Interviewer: An arginine sits on a helix at this site, beside a patch of leucines and a tyrosine. It belongs to the target, deoxyadenosine/deoxycytidine kinase from Pectinatus, perhaps one domain of it.

Target: MIITVVGICASGKSTLVKGLRNFGYDAHNIAQEHSCVQKLWQKNQPDLLILLDAQLVSVQKRRRPSWTQERIDIQHERLLNARENCNLYIQTDTLSIDQVLTKAIDYIKNYHIIAAN

Starting nanobody, numbered sequentially: QVQLVEYGGGSVQAGGYLRLSCVASGSTVSTLDVGWYRQAPGKERELVASIIGKVQTDYADSVKGRFTISRDNAKNTVYLQMNSLKPEDTAVYYCAARKGFYYEYDYWGQGTQVTVSS

The two are predicted to dock like this:
Amino acid sequence: MIITVVGICASGKSTLVKGLRNFGYDAHNIAQEHSCVQKLWQKNQPDLLILLDAQLVSVQKRRRPSWTQERIDIQHERLLNARENCNLYIQTDTLSIDQVLTKAIDYIKNYHIIAAN
Amino acid sequence: QVQLVEYGGGSVQAGGYLRLSCVASGSTVSTLDVGWYRQAPGKERELVASIIGKVQTDYADSVKGRFTISRDNAKNTVYLQMNSLKPEDTAVYYCAARKGFYYEYDYWGQGTQVTVSS
């Protein structure tokens, strides 16, 4: 099962991918937020697409203190196809790294159960 | 401008069932996150069920296993199937939606009354 993670800068994509790999999942991040190719996320033919998001205040606190909403809006435009097609959308603004990972793992386990049935 | 209209409210006996409909216009429902909220007299409005993106569904603990949210893209409609209804499910039920990456649910229906009697 191939899991692809996309999201805006500072949403925690690399951290989630690392955590999922440590649990034995075949997880990858794709830099959809930097690409004008709307369906870049499809290149590895994922079984699951996870999209991580955050609001400007969180992005500024985490890694990009000088960003404006315009930077977020640009990345959201590039992510719009993924937003419409993702299996799991996570707003990370109020979640710890561990909470995001737990949410993803719980969904993946339930996805196997739903898909098998 | 997204517009939402709820249908299907009414009165039922405890243990009964109802199906609520939320018909969208001004946007295709497949591009919306849709939530069902309810508000009982004297209580705050609470999220009951939501459908996010393509397939993600979430439920309040009080309705898990009894309520099911679903979407019919051909009819541009989101449903709430409510089974095993209890008197505490009595409330006004609202359909709400958001588009794209907006955080808040900005589009709301007028609400439909659900009354469950003992």
């Amino acid at each position: 099962m191939i899991i692809t993670v996309v999201g805006i800068c500072a949403s925690g994509k690399s951290t989630l991918v690392k955590g999922l790999r440590n649990f034995g999942y075949d997880a990858h991040n794709i830099a959809q937020e930097h690409s004008c190719v709307q369906k870049l996320w499809q290149k590895n033919q994922p079984d699951l697409l996870i999209l991580l998001d955050a609001q400007l205040v969180s992005v500024q606190k985490r890694r990009r203190p000088s960003w404006t909403q315009e930077r977020i809006d640009i990345q959201h435009e590039r992510l719009l196809n993924a937003r419409e097609n993702c299996n799991l959308y996570i707003q990370t603004d109020t979640l710890s790294i561990d909470q995001v990972l737990t949410k993803a793992i719980d969904y993946i386990k339930n996805y196997h159960i739903i898909a098998a049935n | 401008q997204v517009q939402l209209v709820e249908y299907g409210g009414g009165s039922v006996q405890a243990g009964g069932y109802l199906r609520l409909s939320c018909v969208a216009s001004g946007s295709t429902v497949s591009t919306l996150d849709v939530g069902w909220y309810r508000q009982a007299p004297g209580k705050e409005r609470e999220l009951v069920a939501s459908i996010i993106g393509k397939v993600q569904t979430d439920y309040a603990d009080s309705v898990k296993g009894r309520f099911t949210i679903s979407r019919d893209n051909a009819k541009n409609t989101v449903y709430l199937q409510m089974n095993s209804l209890k008197p505490e499910d009595t409330a006004v039920y609202y359909c709400a939606a958001r588009k794209g990456f907006y955080y808040e649910y900005d589009y709301w229906g007028q609400g439909t009354q659900v009354t469950v009697s003992s």

How do they meet?

Designer: All structures and outcomes here are computed, not measured. That arginine, Arg83, forms a salt bridge with the binder's Asp33. The binder's CDR3 loop sets Phe101 against the target's Leu51, Asp53, His76, Leu79, Arg83 and Tyr89, while CDR2 reaches Leu88 and Tyr89. Mutated residues are always the binder's, and their partners the target's.

Interviewer: Take serine in place of Tyr102 and arginine in place of Tyr103, in CDR3. Gain, loss or neutral for binding?

Designer: A predicted gain, making this the incumbent, our best so far. Arg103 keeps the packing on Gln55 and Gln91 and adds salt bridges to Asp53 and Asp93, which may help. Neither residue at 102 makes steady contact.

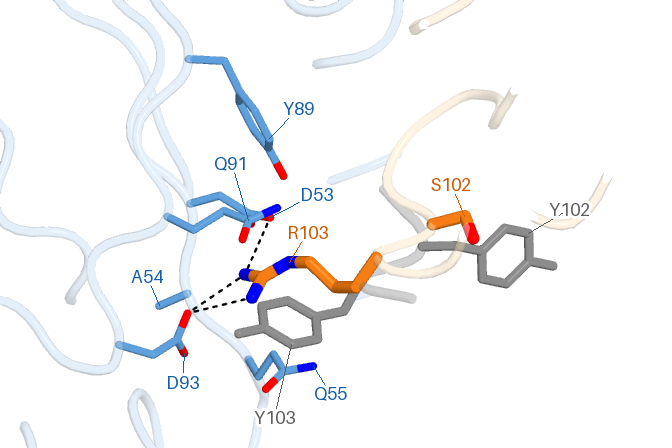
Arginine in place of Tyr103 and serine in place of Tyr102 near Asp53 and Asp93, with old side chains gray, new ones orange and target residues blue. These views use one predicted model apiece and draw its polar contacts as dashes; the text counts only contacts that most of the models share.

Interviewer: Would histidine in place of both Ser30, in CDR1, and Phe101 loosen the hold?

Designer: Yes, sharply, in the prediction. No reliable pose emerges. Ser30 only grazes Glu84, so I suspect polar histidine suits Phe101's largely hydrophobic pocket poorly.

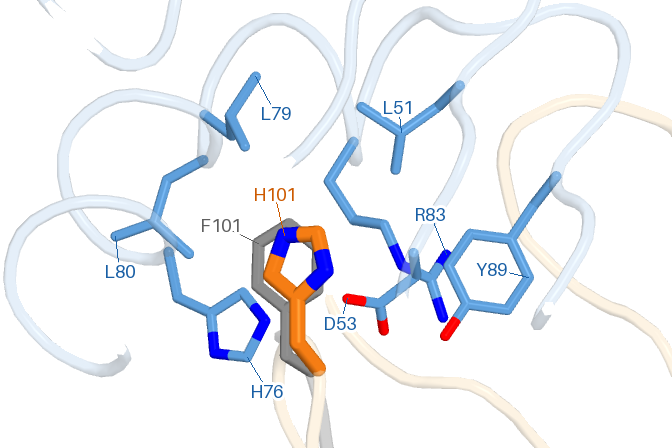
Histidine in place of Phe101, among Leu51, Leu79 and Tyr89.

Interviewer: If built, would phenylalanine in place of Val55, in CDR2, with tyrosine in place of Gly100, beat the incumbent?

Designer: Most likely, so both stay. Phe55 packs on Asn85, where valine brushed Asn87. Tyr100 trades glycine's backbone hydrogen bond to Arg83 for packing on Arg83 and Glu84, and the binder's Phe101 gains Leu80. Broader coverage plausibly outweighs losses such as the bridge to Asp53.

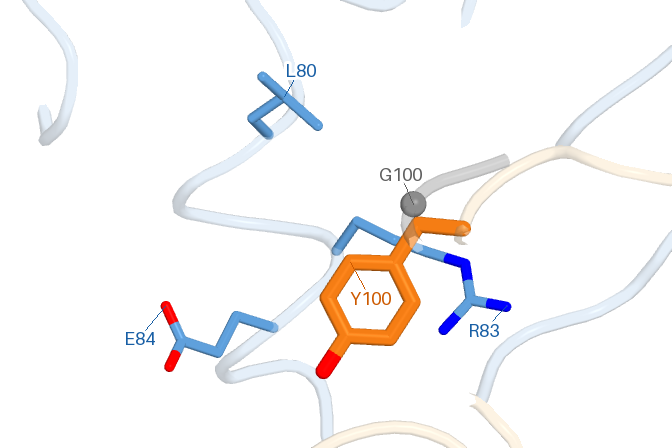
Tyrosine in place of Gly100, beside Arg83 and Glu84.

Interviewer: How would you label leucine in place of Ile52, in CDR2, with glutamine in place of Tyr100?

Designer: A predicted loss. Leucine barely reaches Tyr89, where isoleucine packs, and glutamine keeps Arg83 but loses Glu84. Either could be responsible.

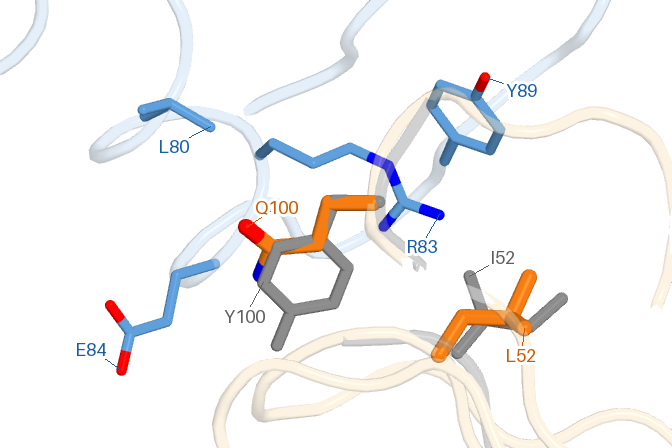
Glutamine in place of Tyr100 and leucine in place of Ile52, near Arg83 and Tyr89.

Interviewer: Does valine in place of Ser30, with glutamate in place of CDR3's Arg98, weaken the grip?

Designer: Yes, greatly, as modelled. Position 30 still skims Glu84. Arg98 sits near the like-charged Arg83, so an acid looks attractive, but glutamate finds no steady partner. The contacts don't explain the drop.

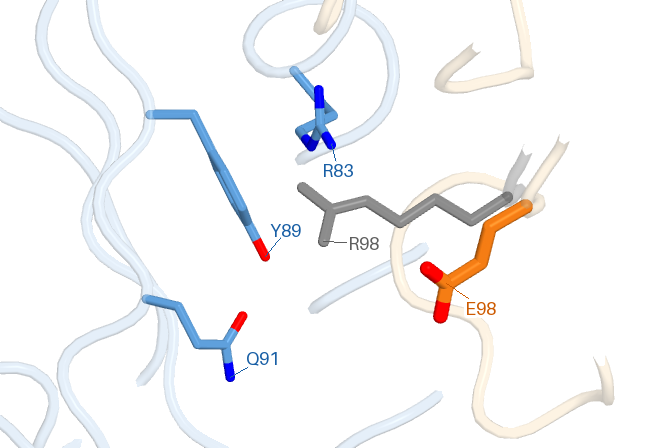
Glutamate in place of Arg98, near Arg83.

Interviewer: Would histidine in place of Phe55, with threonine in place of Gln56, outdo the incumbent?

Designer: Probably not; it should fall short. Histidine keeps Asn85 and adds a hydrogen bond to its backbone. Threonine bonds to Asn87's backbone but loses glutamine's Leu88 packing and bond to Tyr89's backbone, perhaps through shorter reach.

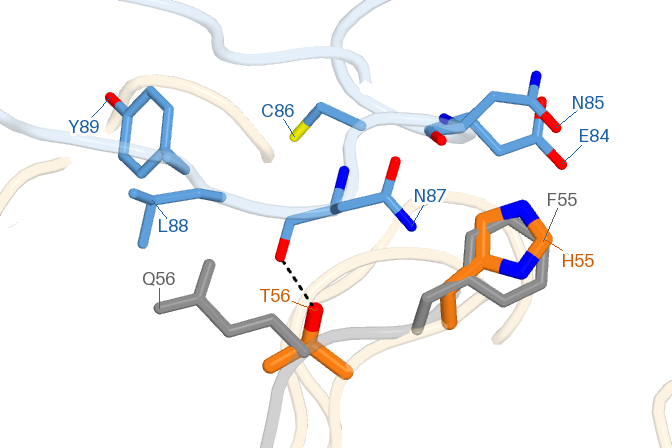
Threonine in place of Gln56 and histidine in place of Phe55, along Asn85 to Tyr89.

Interviewer: What's the verdict on phenylalanine in place of Arg98 and leucine in place of Tyr100?

Designer: A large predicted loss, with no dependable pose. A charge and a ring both leave Arg83's neighbourhood, and I can't separate their effects.

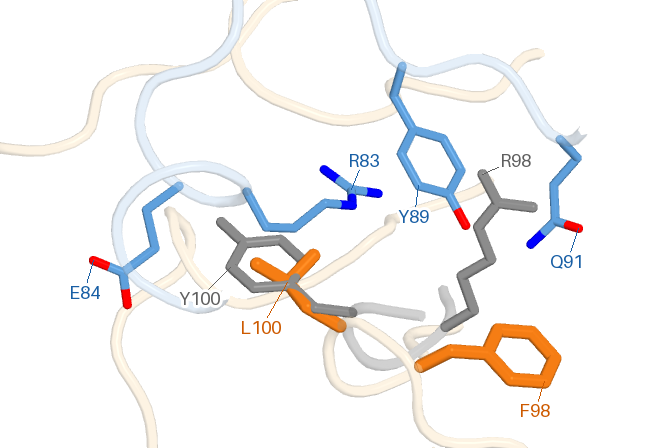
Leucine in place of Tyr100 and phenylalanine in place of Arg98, near Arg83 and Glu84.

Interviewer: Would serine in place of CDR1's Thr31, with arginine in place of CDR2's Lys54, loosen things?

Designer: No, the predicted hold tightens, and both carry forward. Arginine keeps lysine's backbone bond and packing with Glu84 and adds a hydrogen bond to Asn85, a possible contributor. Position 31 makes no lasting contact either way.

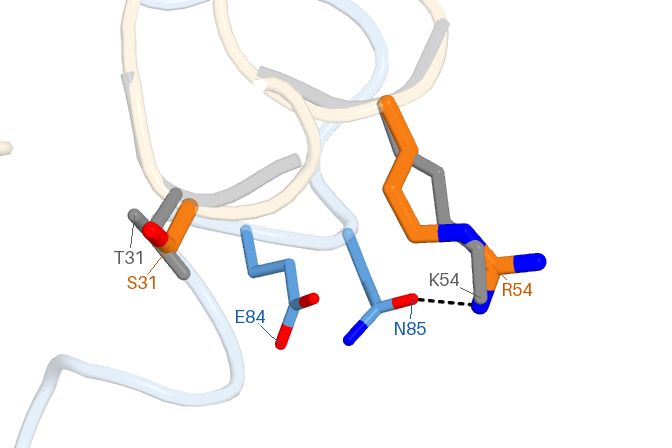
Arginine in place of Lys54 and serine in place of Thr31, near Glu84 and Asn85.

Interviewer: Could asparagine in place of CDR2's Gly53, with leucine in place of Arg98, beat that?

Designer: It's expected to fall short. Where glycine scarcely touches, asparagine bonds to the backbones of Arg83 and Cys86, while leucine finds no partner. The binder loses Asp33's salt bridge and Ile52's packing on Tyr89, which may cost more than the new bonds repay.

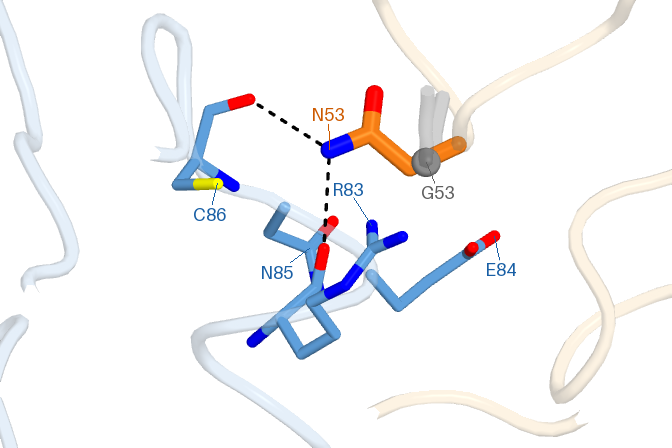
Asparagine in place of Gly53, beside Arg83 to Cys86.

Interviewer: Classify this step: lysine in place of Thr57, arginine in place of Lys99 and tyrosine in place of Arg103.

Designer: A predicted gain, and the new incumbent. The restored tyrosine gives up the Asp93 bridge and packs on Gln91 as well as Gln55, so that bridge seems dispensable. Positions 57 and 99 have no steady partners before or after, leaving the credit uncertain.

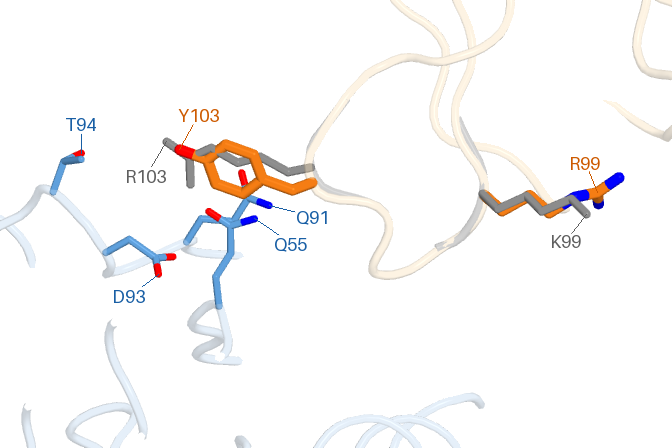
Tyrosine in place of Arg103 and arginine in place of Lys99, with Gln55, Gln91 and Asp93.

Interviewer: Do you expect a looser hold from serine in place of Phe55 and glycine in place of Tyr100?

Designer: Yes, it's predicted to loosen. Hydrogen bonds to Asn87 and Arg83 replace the rings' packing, and the binder's Phe101 loses Leu80. Small residues apparently cover this helix less well.

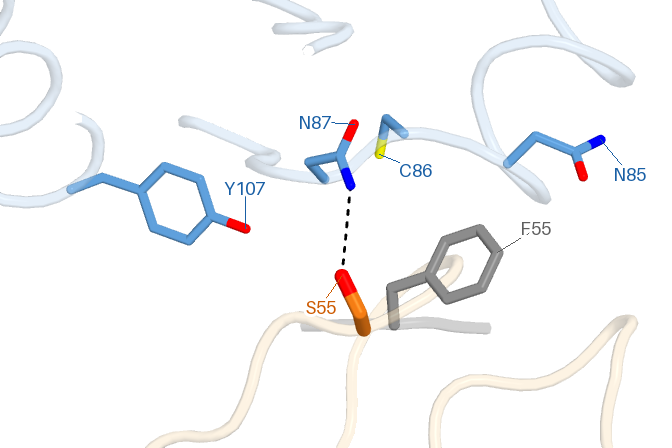
Serine in place of Phe55, near Asn85 and Asn87.

Interviewer: Would lysine in place of Arg54, with proline in place of Tyr103, come out ahead?

Designer: Probably not; they'd be about even, so the incumbent stays. Lysine loses the Asn85 bond and proline keeps only Gln55. New contacts may compensate, including a bond from the binder's Arg98 to Gln91.

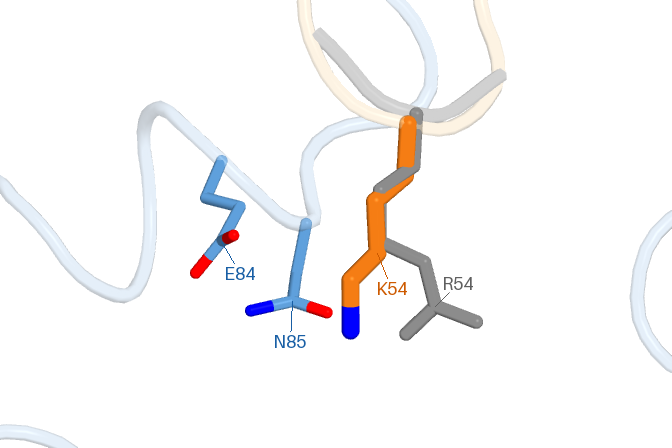
Lysine in place of Arg54, beside Glu84 and Asn85.

Interviewer: Gain, loss or neutral for histidine in place of Arg98, aspartate in place of Phe101 and arginine in place of Tyr103?

Designer: A heavy predicted loss, without a trustworthy pose. Putting an acid among leucines and beside the target's Asp53 is my suspect, though three mutations share the blame.

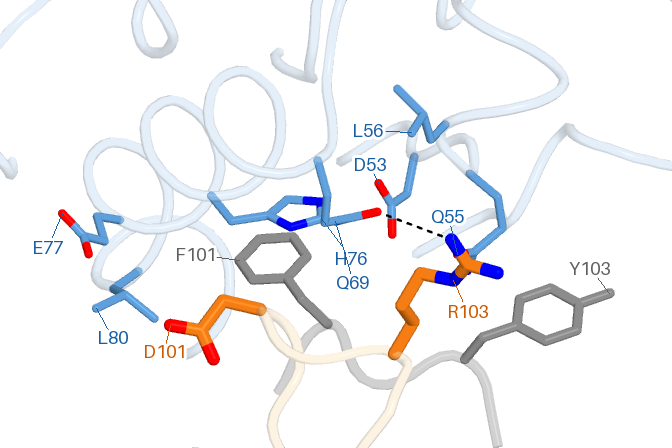
Aspartate in place of Phe101 and arginine in place of Tyr103, with Asp53, Gln55 and His76.

Interviewer: Would isoleucine in place of Lys57, glycine in place of Tyr100 and serine in place of Tyr103 slacken the grip?

Designer: Yes, markedly, by prediction. Position 57 stays out of contact, glycine offers only its backbone bond to Arg83, and serine keeps just Gln55. The binder's Arg54 also loses its backbone bond to Glu84. These losses plausibly add up.

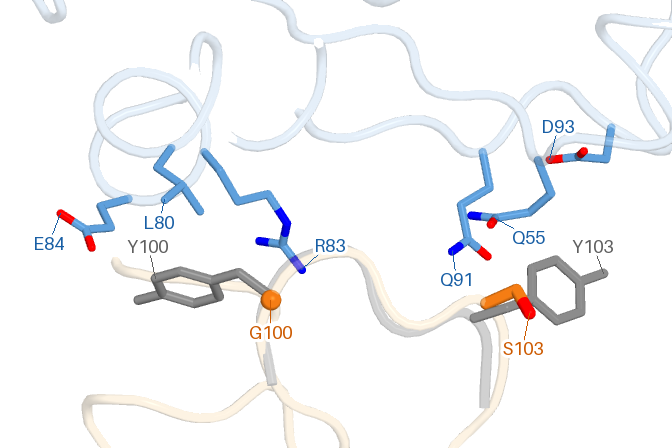
Serine in place of Tyr103 and glycine in place of Tyr100, near Gln55, Arg83 and Gln91.

Interviewer: Would asparagine in place of Phe101, with histidine in place of Tyr103, surpass the incumbent?

Designer: Probably not; it should fall far short. Histidine keeps tyrosine's packing and adds a bond to Asp53, but asparagine holds none of phenylalanine's contacts. The vacated pocket is the likely cause.

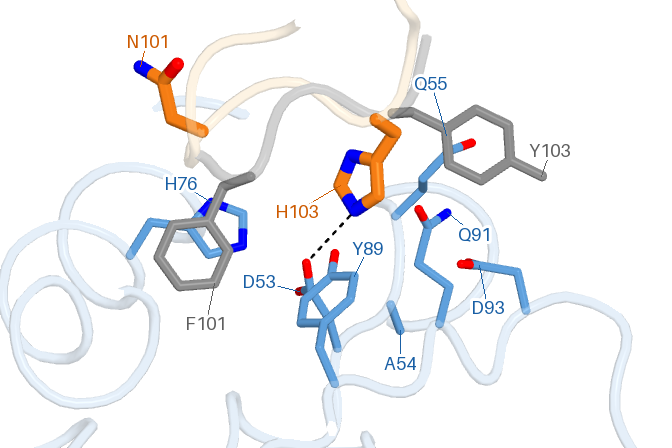
Histidine in place of Tyr103 and asparagine in place of Phe101, near Asp53, His76 and Tyr89.

Interviewer: Your label for tyrosine in place of Arg98 and tryptophan in place of Phe101?

Designer: A large predicted loss. Tyrosine just brushes Arg83. Tryptophan occupies the pocket but misses Leu80 and Tyr89, so its bigger ring may fit poorly, or losing Arg98 may be what hurts.

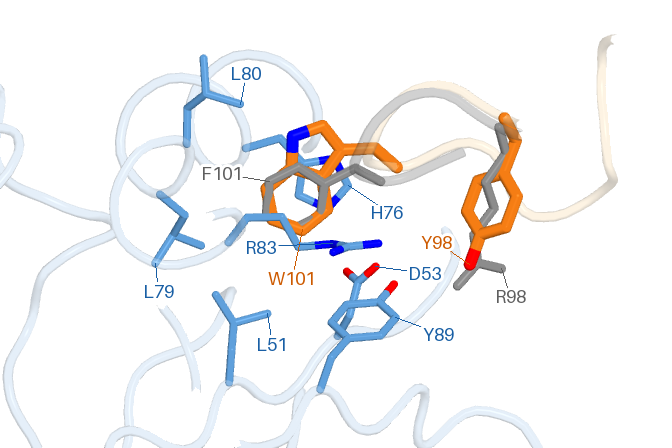
Tryptophan in place of Phe101 and tyrosine in place of Arg98, with Leu80, Arg83 and Tyr89.

Interviewer: Does lysine in place of Gly53, with glutamine in place of Tyr103, loosen the hold?

Designer: Yes, severely, in the prediction, and no convincing pose remains. Glycine lies close to Arg83, where a long, positive side chain could crowd and repel, but that is inference.

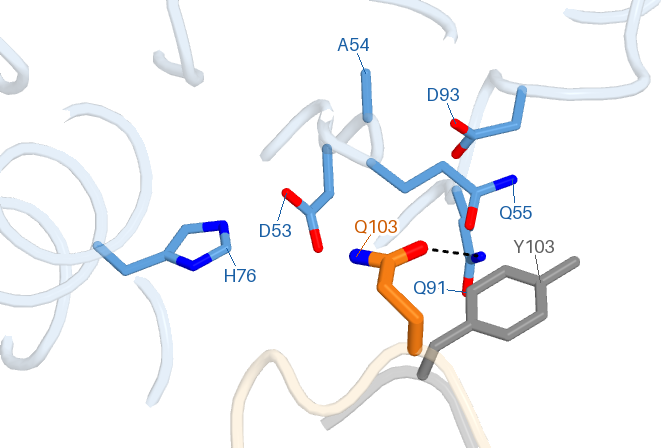
Glutamine in place of Tyr103, near Gln55 and Gln91.

Interviewer: If built, would glutamate in place of Phe55, with asparagine in place of Tyr100, win?

Designer: It's expected to trail badly. Glutamate swaps Asn85 packing for a bond to Asn87. Asparagine contacts Leu80 and Arg83 but loses Glu84, as does the side chain of the binder's Arg54. Polar bonds again seem a poor substitute for the rings.

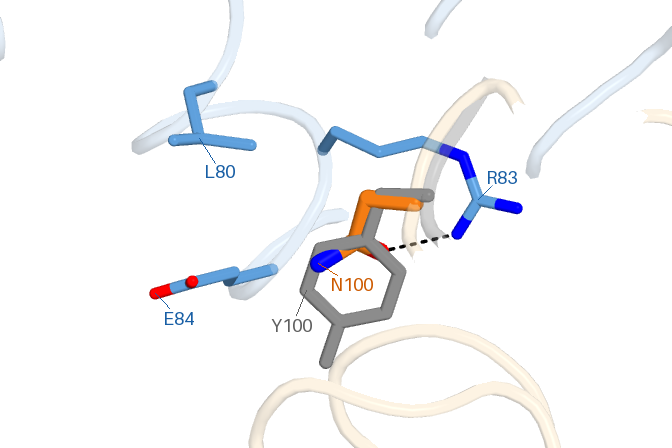
Asparagine in place of Tyr100, beside Leu80, Arg83 and Glu84.

Interviewer: Which design is best overall?

Designer: The incumbent from step ten, predicted to bind far better than the start: QVQLVEYGGGSVQAGGYLRLSCVASGSTVSSLDVGWYRQAPGKERELVASIIGRFQKDYADSVKGRFTISRDNAKNTVYLQMNSLKPEDTAVYYCAARRYFSYEYDYWGQGTQVTVSS

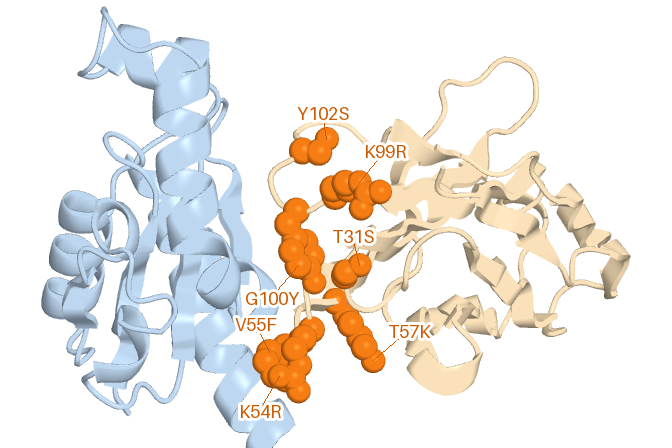
The final complex, target pale blue and binder pale orange, with side chains that differ from the start as orange spheres.

Interviewer: What does this target want from a binder?

Designer: The predictions favor phenylalanine at binder position 101, in the pocket between the target's Leu51, Leu79, Leu80 and Tyr89, and aromatic rings at 55 and 100 over its Arg83 to Asn85. They favor keeping the binder's Asp33 paired with Arg83, Ile52 and Gln56 against the Tyr89 strand, and a long basic residue at 54 on Glu84. Tyrosine suits 103, though that position seems more tolerant.

They disfavor polar or larger residues at 101, side chains at 53, and trading ring packing for isolated hydrogen bonds. Every variant replacing the binder's Arg98 also fares worse, despite its awkward charge. Since the mutations always come in groups, each preference remains an inference.